# A nanobody against a SprT-like domain

The surface this nanobody covers on its target, a SprT-like domain-containing protein, is a face of strands bordered by a short helix and a loop. Aromatic and aliphatic side chains lie there among acidic ones. All structures and binding effects described here come from computation, and none is a laboratory measurement.

Target sequence: MRTEKTVDDLCRKWQTLLRLRDWDIHVELFSAREFSEEDRQGEVFYDISTGQAIIHLLDVDAKLDTPFPYDLEKVLVHELLHLHFAIFEPEKEDSLRHDLWERTVEKMAQVMLRLHRQDNTEDGGR

Starting nanobody: QVQLQESGGGLVQAGGSLRLSCAASGNPLWTSPNGWYRQAPGKEREFVAAIGPFDKTDYADSVKGRFTISRDNAKNTVYLQMNSLKPEDTAVYYCASRGGSYWGQGTQVTVSS

Folding the sequences together gives this model.
Amino acid sequence: MRTEKTVDDLCRKWQTLLRLRDWDIHVELFSAREFSEEDRQGEVFYDISTGQAIIHLLDVDAKLDTPFPYDLEKVLVHELLHLHFAIFEPEKEDSLRHDLWERTVEKMAQVMLRLHRQDNTEDGGR
Amino acid sequence: QVQLQESGGGLVQAGGSLRLSCAASGNPLWTSPNGWYRQAPGKEREFVAAIGPFDKTDYADSVKGRFTISRDNAKNTVYLQMNSLKPEDTAVYYCASRGGSYWGQGTQVTVSS
């Protein structure tokens, strides 16, 4: 159960850890139907020239048709990492490069989150 | 949380233009996707156009090049400029916010041949 304030705090933490303090980031919780594409857990919009971004994250109470649990922190890290790689985003029409782009960002998010959780013993259920 | 009020609909001849407005009260529109949908008699509601944060836009193929979506953040208002109107554009046009969580009451657009 995350509130808007709790998600804001989490975003500030990861902005520091990921060296994204130069970005002005607004985070909002969305229900599943509020995303433009179904089955999304997160999305990010950004403007590189101003360093502004808006992140939408799926509310933790939303039901997903998947056997895997929803990890809001991992999704947030994924969306934040898009900001570091924004200058390399493929053209919209290049669906293969977009898929590889998304997979790479996801792998990095999983690794960074795993390493962070290993360094902190606050959550023994890593 | 968000109330949406459409205006600007009416009767127009084919080839003409109309500008629809959707004024929002409550939360700012610019932090989330907003859009226009339409429903012709006997048909399902269909996507027309959307504008997201930082003015990212998307259009249905049937309206590309003829319709333009825009937003005035100071007025918290989304617009749909409809040019080169065709009789098949006749429908009730609905404004939607936050991916369809909030809807206006609709405004009728009728394009006569």

Residues are numbered sequentially along each chain, not by an antibody numbering scheme. Each candidate carries a substitution in the binder and is compared with the parent, the best design up to that point.

## The CDR2 flank and the CDR3 loop

Q: The binder's Asp58, in CDR2, only grazes the target's Lys92. Is D58N bad news for binding?

A: No, the prediction is neither good nor bad, and the parent stays. Asn58 has no lasting contact with the target. Any attraction between the aspartate and the lysine apparently contributes little.

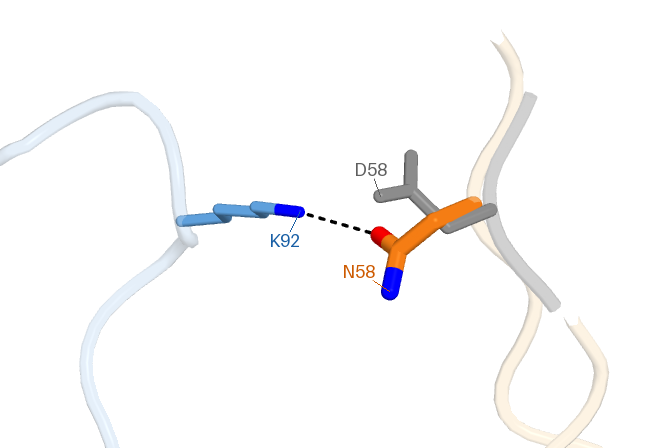
D58N near Lys92, with the old side chain in gray, the new one in orange and target residues in blue. Only one of the repeated predictions is pictured each time, with dashes for its possible hydrogen bonds; some don't hold up in repeat predictions, and the text doesn't count them.

Q: Gly99, in CDR3, brushes the target's Arg33 and Glu34. What consequence does G99Y have for binding?

A: Predicted binding becomes stronger, and this candidate becomes the parent. Tyr99 lies against the target's Phe35, Ser36 and Glu43 and hydrogen-bonds to Glu43. The ring probably covers surface that glycine cannot reach.

Other contacts shift too. The binder's Thr31 gains a hydrogen bond to the target's Glu28, Pro33 moves from the target's Phe30 to Phe45, and Ser101 trades a hydrogen bond to Glu34 for one to the Arg33 backbone.

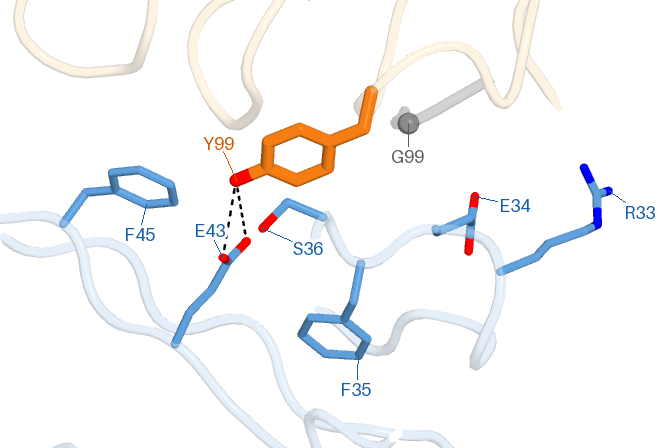
G99Y with the target's Arg33, Glu34, Phe35, Ser36, Glu43 and Phe45.

## CDR1 and CDR2 on the strands

Q: Ser32, in CDR1, makes only glancing contact with the target's Phe30 and His56. Judge S32T: does binding drop?

A: No, it holds steady in the model, and the parent is kept. Thr32 rests against Phe30, but one added methyl group seems to bury too little to matter.

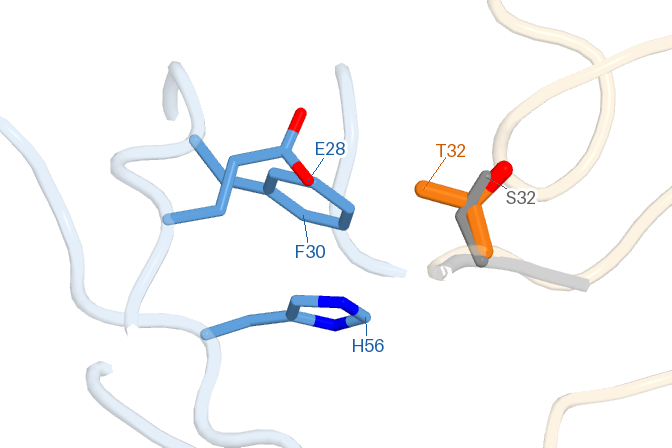
S32T with the target's Glu28, Phe30 and His56.

Q: Phe54, in CDR2, nestles among the target's Phe45, Tyr46, Asp47, Gln52, Ala53 and Ile54. How does F54Y change affinity?

A: It lowers the predicted affinity and is dropped. Tyr54 hydrogen-bonds to the Gln52 backbone but no longer lies snugly against Gln52 and Ala53, and the binder's Tyr99 loses its hydrogen bond to Glu43. The site probably fits a plain phenyl ring closely, so the hydroxyl costs more in fit than its bond returns.

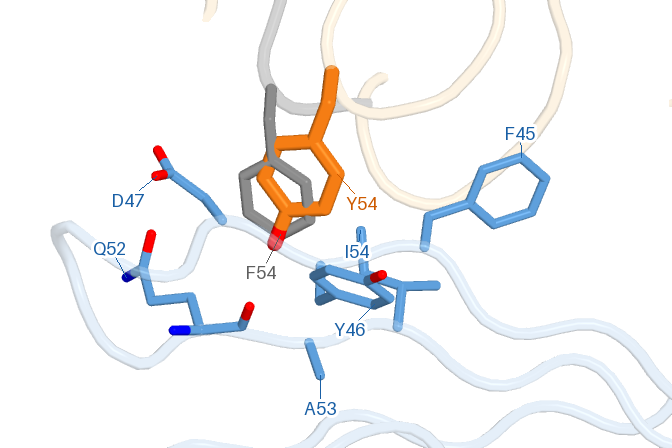
F54Y with the target's Phe45, Tyr46, Asp47, Gln52, Ala53 and Ile54.

Q: Ser32 still only skims the target's Phe30 and His56. Would you expect S32R to loosen the binder's hold?

A: No, the modelled hold is about the same, so serine stays. Arg32 forms a salt bridge with the target's Glu28, while the binder's Thr31 loses contact with His26 and Tyr99 its bond to Glu43. Gains and losses may cancel, and Glu28 already has a salt-bridge partner in the binder's Arg98.

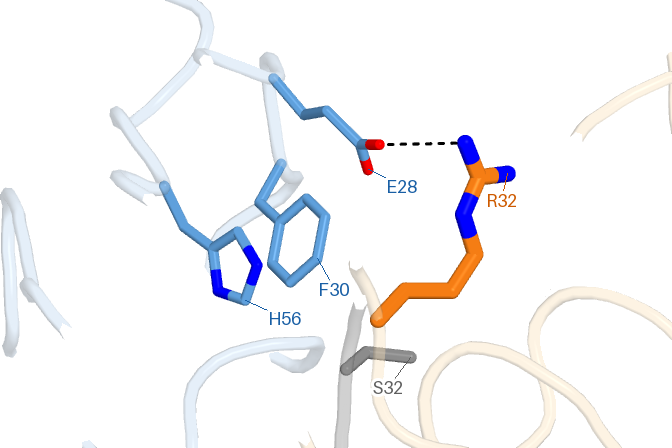
S32R with the target's Glu28, Phe30 and His56.

Q: Pro53, in CDR2, sits against the target's Phe45 and Ile54. May I ask whether P53R is bad news for binding?

A: Yes, the prediction is bad news, and proline stays. Arg53 touches the same residues, but the neighbouring Phe54 loses contact with the target's Ala53 as other contacts rearrange. A long, charged side chain is probably a poor replacement for a compact ring on this nonpolar patch.

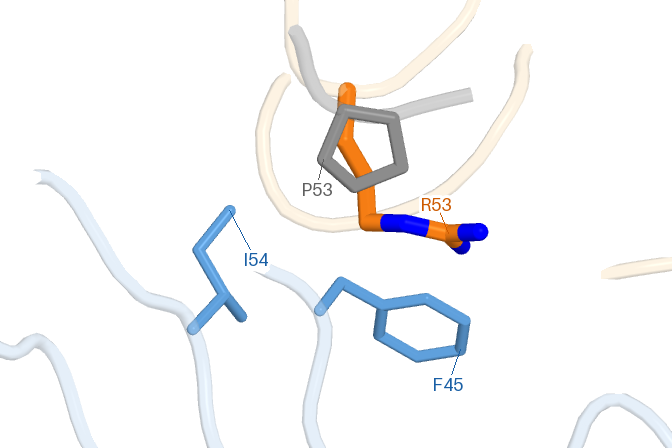
P53R with the target's Phe45 and Ile54.

Q: With Pro53 resting on the target's Phe45 and Ile54, what consequence does P53G have?

A: Computed binding becomes weaker, and the parent stands. Gly53 hardly reaches either residue, and the binder's Thr31 loses its hydrogen bond to Glu28. Proline likely provides both nonpolar contact and a stiff backbone, and glycine offers neither.

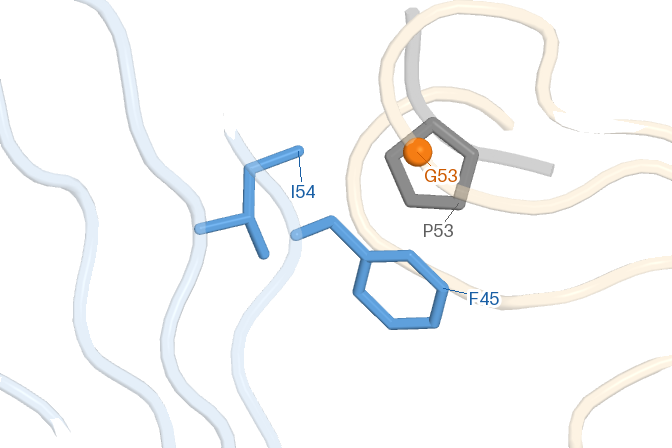
P53G with the target's Phe45 and Ile54.

## Around the target's Glu28 and Ile54

Q: Arg98, in CDR3, forms salt bridges with the target's Glu28 and Glu34 and leans on Phe30 and Glu34. Judge R98G: does binding drop?

A: Yes, predicted binding drops, so arginine is retained. Gly98 merely brushes the target's Arg33 and Glu34, and the binder's Thr31 slips off His26. Arginine probably suits this spot because its positive tip links the acids while its long side chain covers the aromatic ring. Glycine removes both features, so their shares cannot be separated.

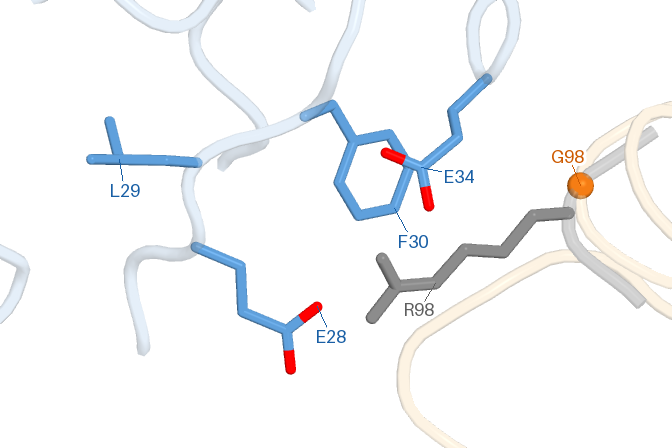
R98G with the target's Glu28, Leu29, Phe30 and Glu34.

Q: Thr31, in CDR1, touches the target's His26 and Ile54 and hydrogen-bonds to Glu28, while its backbone bonds to His56. How does T31I change affinity?

A: Predicted affinity is about unchanged, and the parent remains. Ile31 lies against Glu28 and Ile54, giving up the side-chain hydrogen bond but keeping the backbone one. The hydroxyl appears replaceable, perhaps because nonpolar contact compensates.

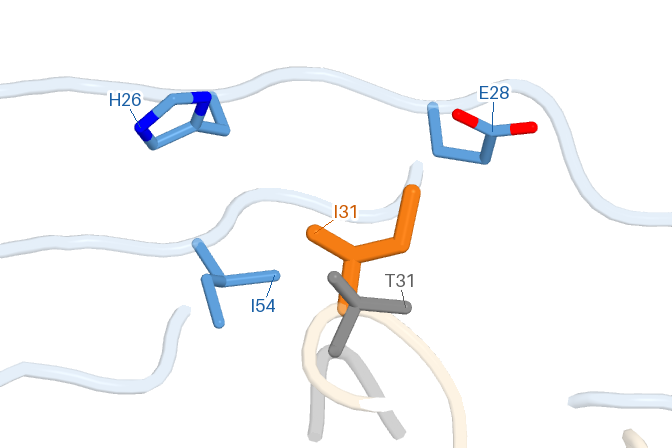
T31I with the target's His26, Glu28 and Ile54.

Q: Trp30, in CDR1, rests on the target's Ile54. Would you expect W30Y to loosen the hold?

A: No, the computed hold is much the same, and tryptophan stays. The smaller Tyr30 only grazes Ile54, which suggests that this contact carries little of the interface.

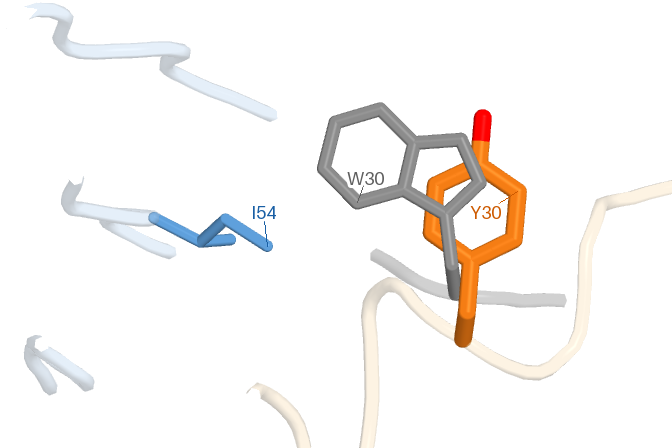
W30Y with the target's Ile54.

## CDR2 and the neighbouring CDR1

Q: The binder's Lys56, in CDR2, has no lasting contact with the target. Is K56Y bad news for binding?

A: Yes, it is predicted to be, and it is not carried forward. Tyr56 has no lasting contact either, so the contacts do not explain the loss. An effect on loop shape or overall charge is possible but unproven.

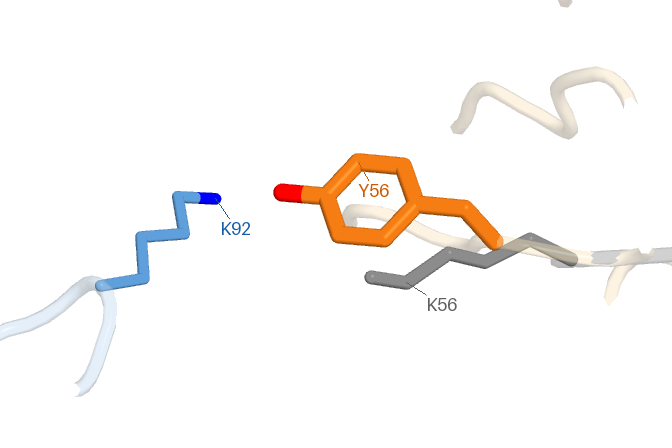
K56Y with the target's Lys92.

Q: Thr31 touches the target's His26 and Ile54 and hydrogen-bonds to Glu28 and, through its backbone, His56. What consequence does T31R have?

A: Essentially none is predicted, and the parent is kept. Arg31 lies along His26 and hydrogen-bonds to it, without forming a salt bridge to Glu28. The backbone bond to His56 survives again, which may be why such different side chains are tolerated.

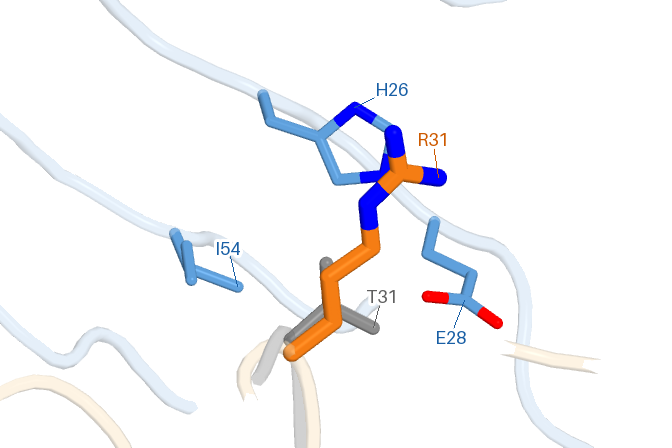
T31R with the target's His26, Glu28 and Ile54.

Q: Pro53 remains against the target's Phe45 and Ile54. Judge P53D: does binding drop?

A: Yes, predicted binding drops sharply, and proline is retained. The model finds no reliable placement for this binder, so no new contacts can be described. Aspartate would plausibly pay heavily to shed its water against nonpolar side chains, while also giving up proline's rigidity.

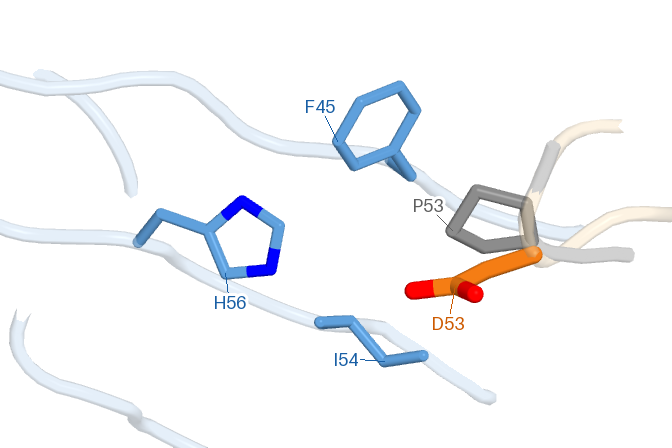
P53D laid onto the parent's pose, with the target's Phe45, Ile54 and His56.

## CDR3 beside the helix

Q: Ser101 rests on the target's Glu34. Its backbone hydrogen-bonds to Arg33, and its side chain to the Arg33 backbone. How does S101D change affinity?

A: It greatly lowers the predicted affinity and is dropped. No trustworthy bound arrangement emerges, so the reason is an inference: a carboxylate here would sit close to Glu34, and repulsion may outweigh any attraction to Arg33.

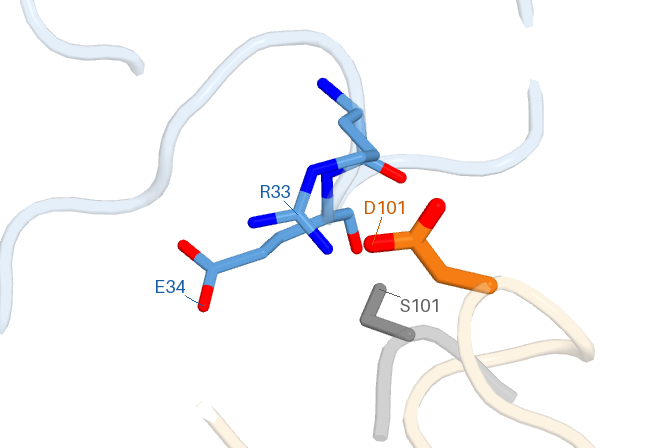
S101D with the target's Arg33 and Glu34.

Q: Given those same contacts of Ser101 with the target's Arg33 and Glu34, would you expect S101A to loosen the hold?

A: No, it tightens the modelled hold, and this candidate is the new parent, with Tyr99 and Ala101 together. Ala101 keeps the backbone hydrogen bond and fits against both Arg33 and Glu34. The serine hydroxyl is evidently dispensable, and a small, uncharged methyl group probably settles against the helix with less cost in displaced water.

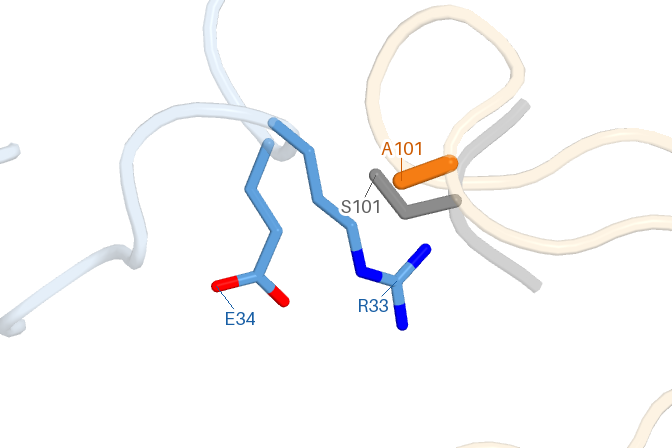
S101A with the target's Arg33 and Glu34.

## The face of the strands

Q: The binder's Pro33, in CDR1, lies against the target's Phe45. May I ask whether P33E is bad news for binding?

A: No, the prediction is good news, and Glu33 joins Tyr99 and Ala101 in the parent. Glu33 itself has no lasting target contact. The binder's Trp30 now reaches His26 and Ser32 meets Phe30, while Thr31 and Pro53 lose the target's Ile54 and Tyr99 loses its bond to Glu43. These mixed changes do not clearly explain the gain, though removing proline may let CDR1 settle differently.

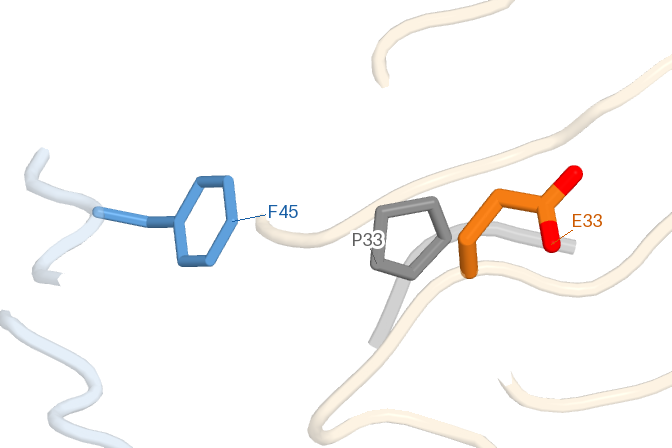
P33E with the target's Phe45.

Q: Thr31 now touches the target's His26 and hydrogen-bonds to Glu28, with its backbone still bonded to His56. What consequence does T31S have?

A: Computed binding is about unchanged, so threonine stays. Ser31 keeps the hydrogen bonds and loses the contact with His26. As with isoleucine and arginine, the backbone bond persists, and the choice of side chain seems to matter little.

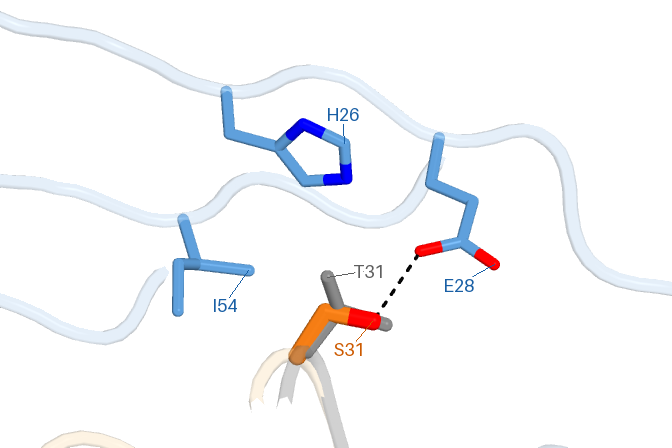
T31S with the target's His26, Glu28 and Ile54.

Q: Phe54 still lies among the target's Phe45, Tyr46, Asp47, Gln52, Ala53 and Ile54. Judge F54I: does binding drop?

A: Yes, it drops in the model, and phenylalanine is kept. Ile54 of the binder touches all the same residues, so the contacts alone do not account for the result. Together with the tyrosine candidate, it suggests that the site prefers the flat shape and exact size of a phenyl ring.

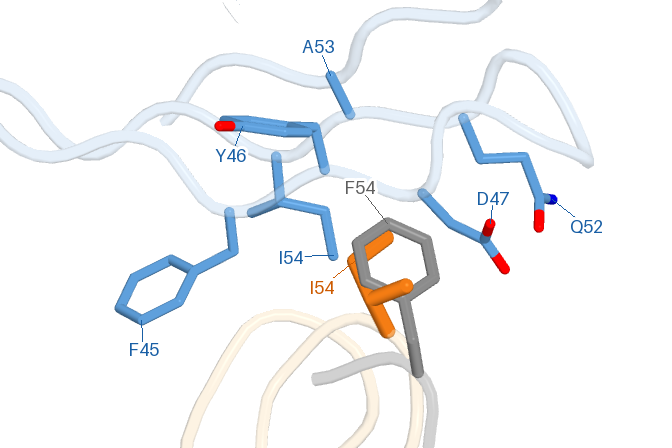
F54I with the target's Phe45, Tyr46, Asp47, Gln52, Ala53 and Ile54.

## What the target wants from a binder

The best design overall is G99Y+S101A+P33E. Its predicted binding is far better than that of the starting nanobody, although the modelled interface is only moderately confident.

Final nanobody: QVQLQESGGGLVQAGGSLRLSCAASGNPLWTSENGWYRQAPGKEREFVAAIGPFDKTDYADSVKGRFTISRDNAKNTVYLQMNSLKPEDTAVYYCASRYGAYWGQGTQVTVSS

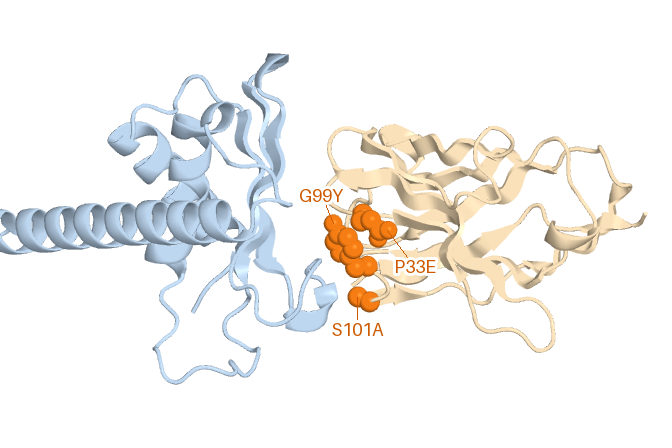
The final complex, with the target in pale blue, the binder in pale orange and the side chains that differ from the start as orange spheres.

On the strands, the predictions favor a compact, rigid Pro53 against the target's Phe45 and a plain aromatic Phe54 in the site running from Phe45 to Ile54. Near the helix and loop, they favor a positive Arg98 between the target's Glu28 and Glu34, a Tyr99 ring over Phe35 and Ser36, and a small, neutral Ala101 against Arg33 and Glu34. The binder's Tyr102 also hydrogen-bonds to Glu34 in the final model, but no candidate tests it.

The binder's positions 30, 31, 32 and 58 tolerate the substitutions tried, with position 31 always keeping its backbone bond to the target's His56. Glutamate is favored over proline at 33, and lysine over tyrosine at 56, for reasons the contacts leave open.

The predictions argue most strongly against aspartate at binder positions 53 and 101. They also disfavor arginine or glycine at 53, tyrosine or isoleucine at 54, and glycine at 98. An added hydrogen bond or salt bridge does not by itself improve predicted binding, and close fit appears to be the better guide on this surface.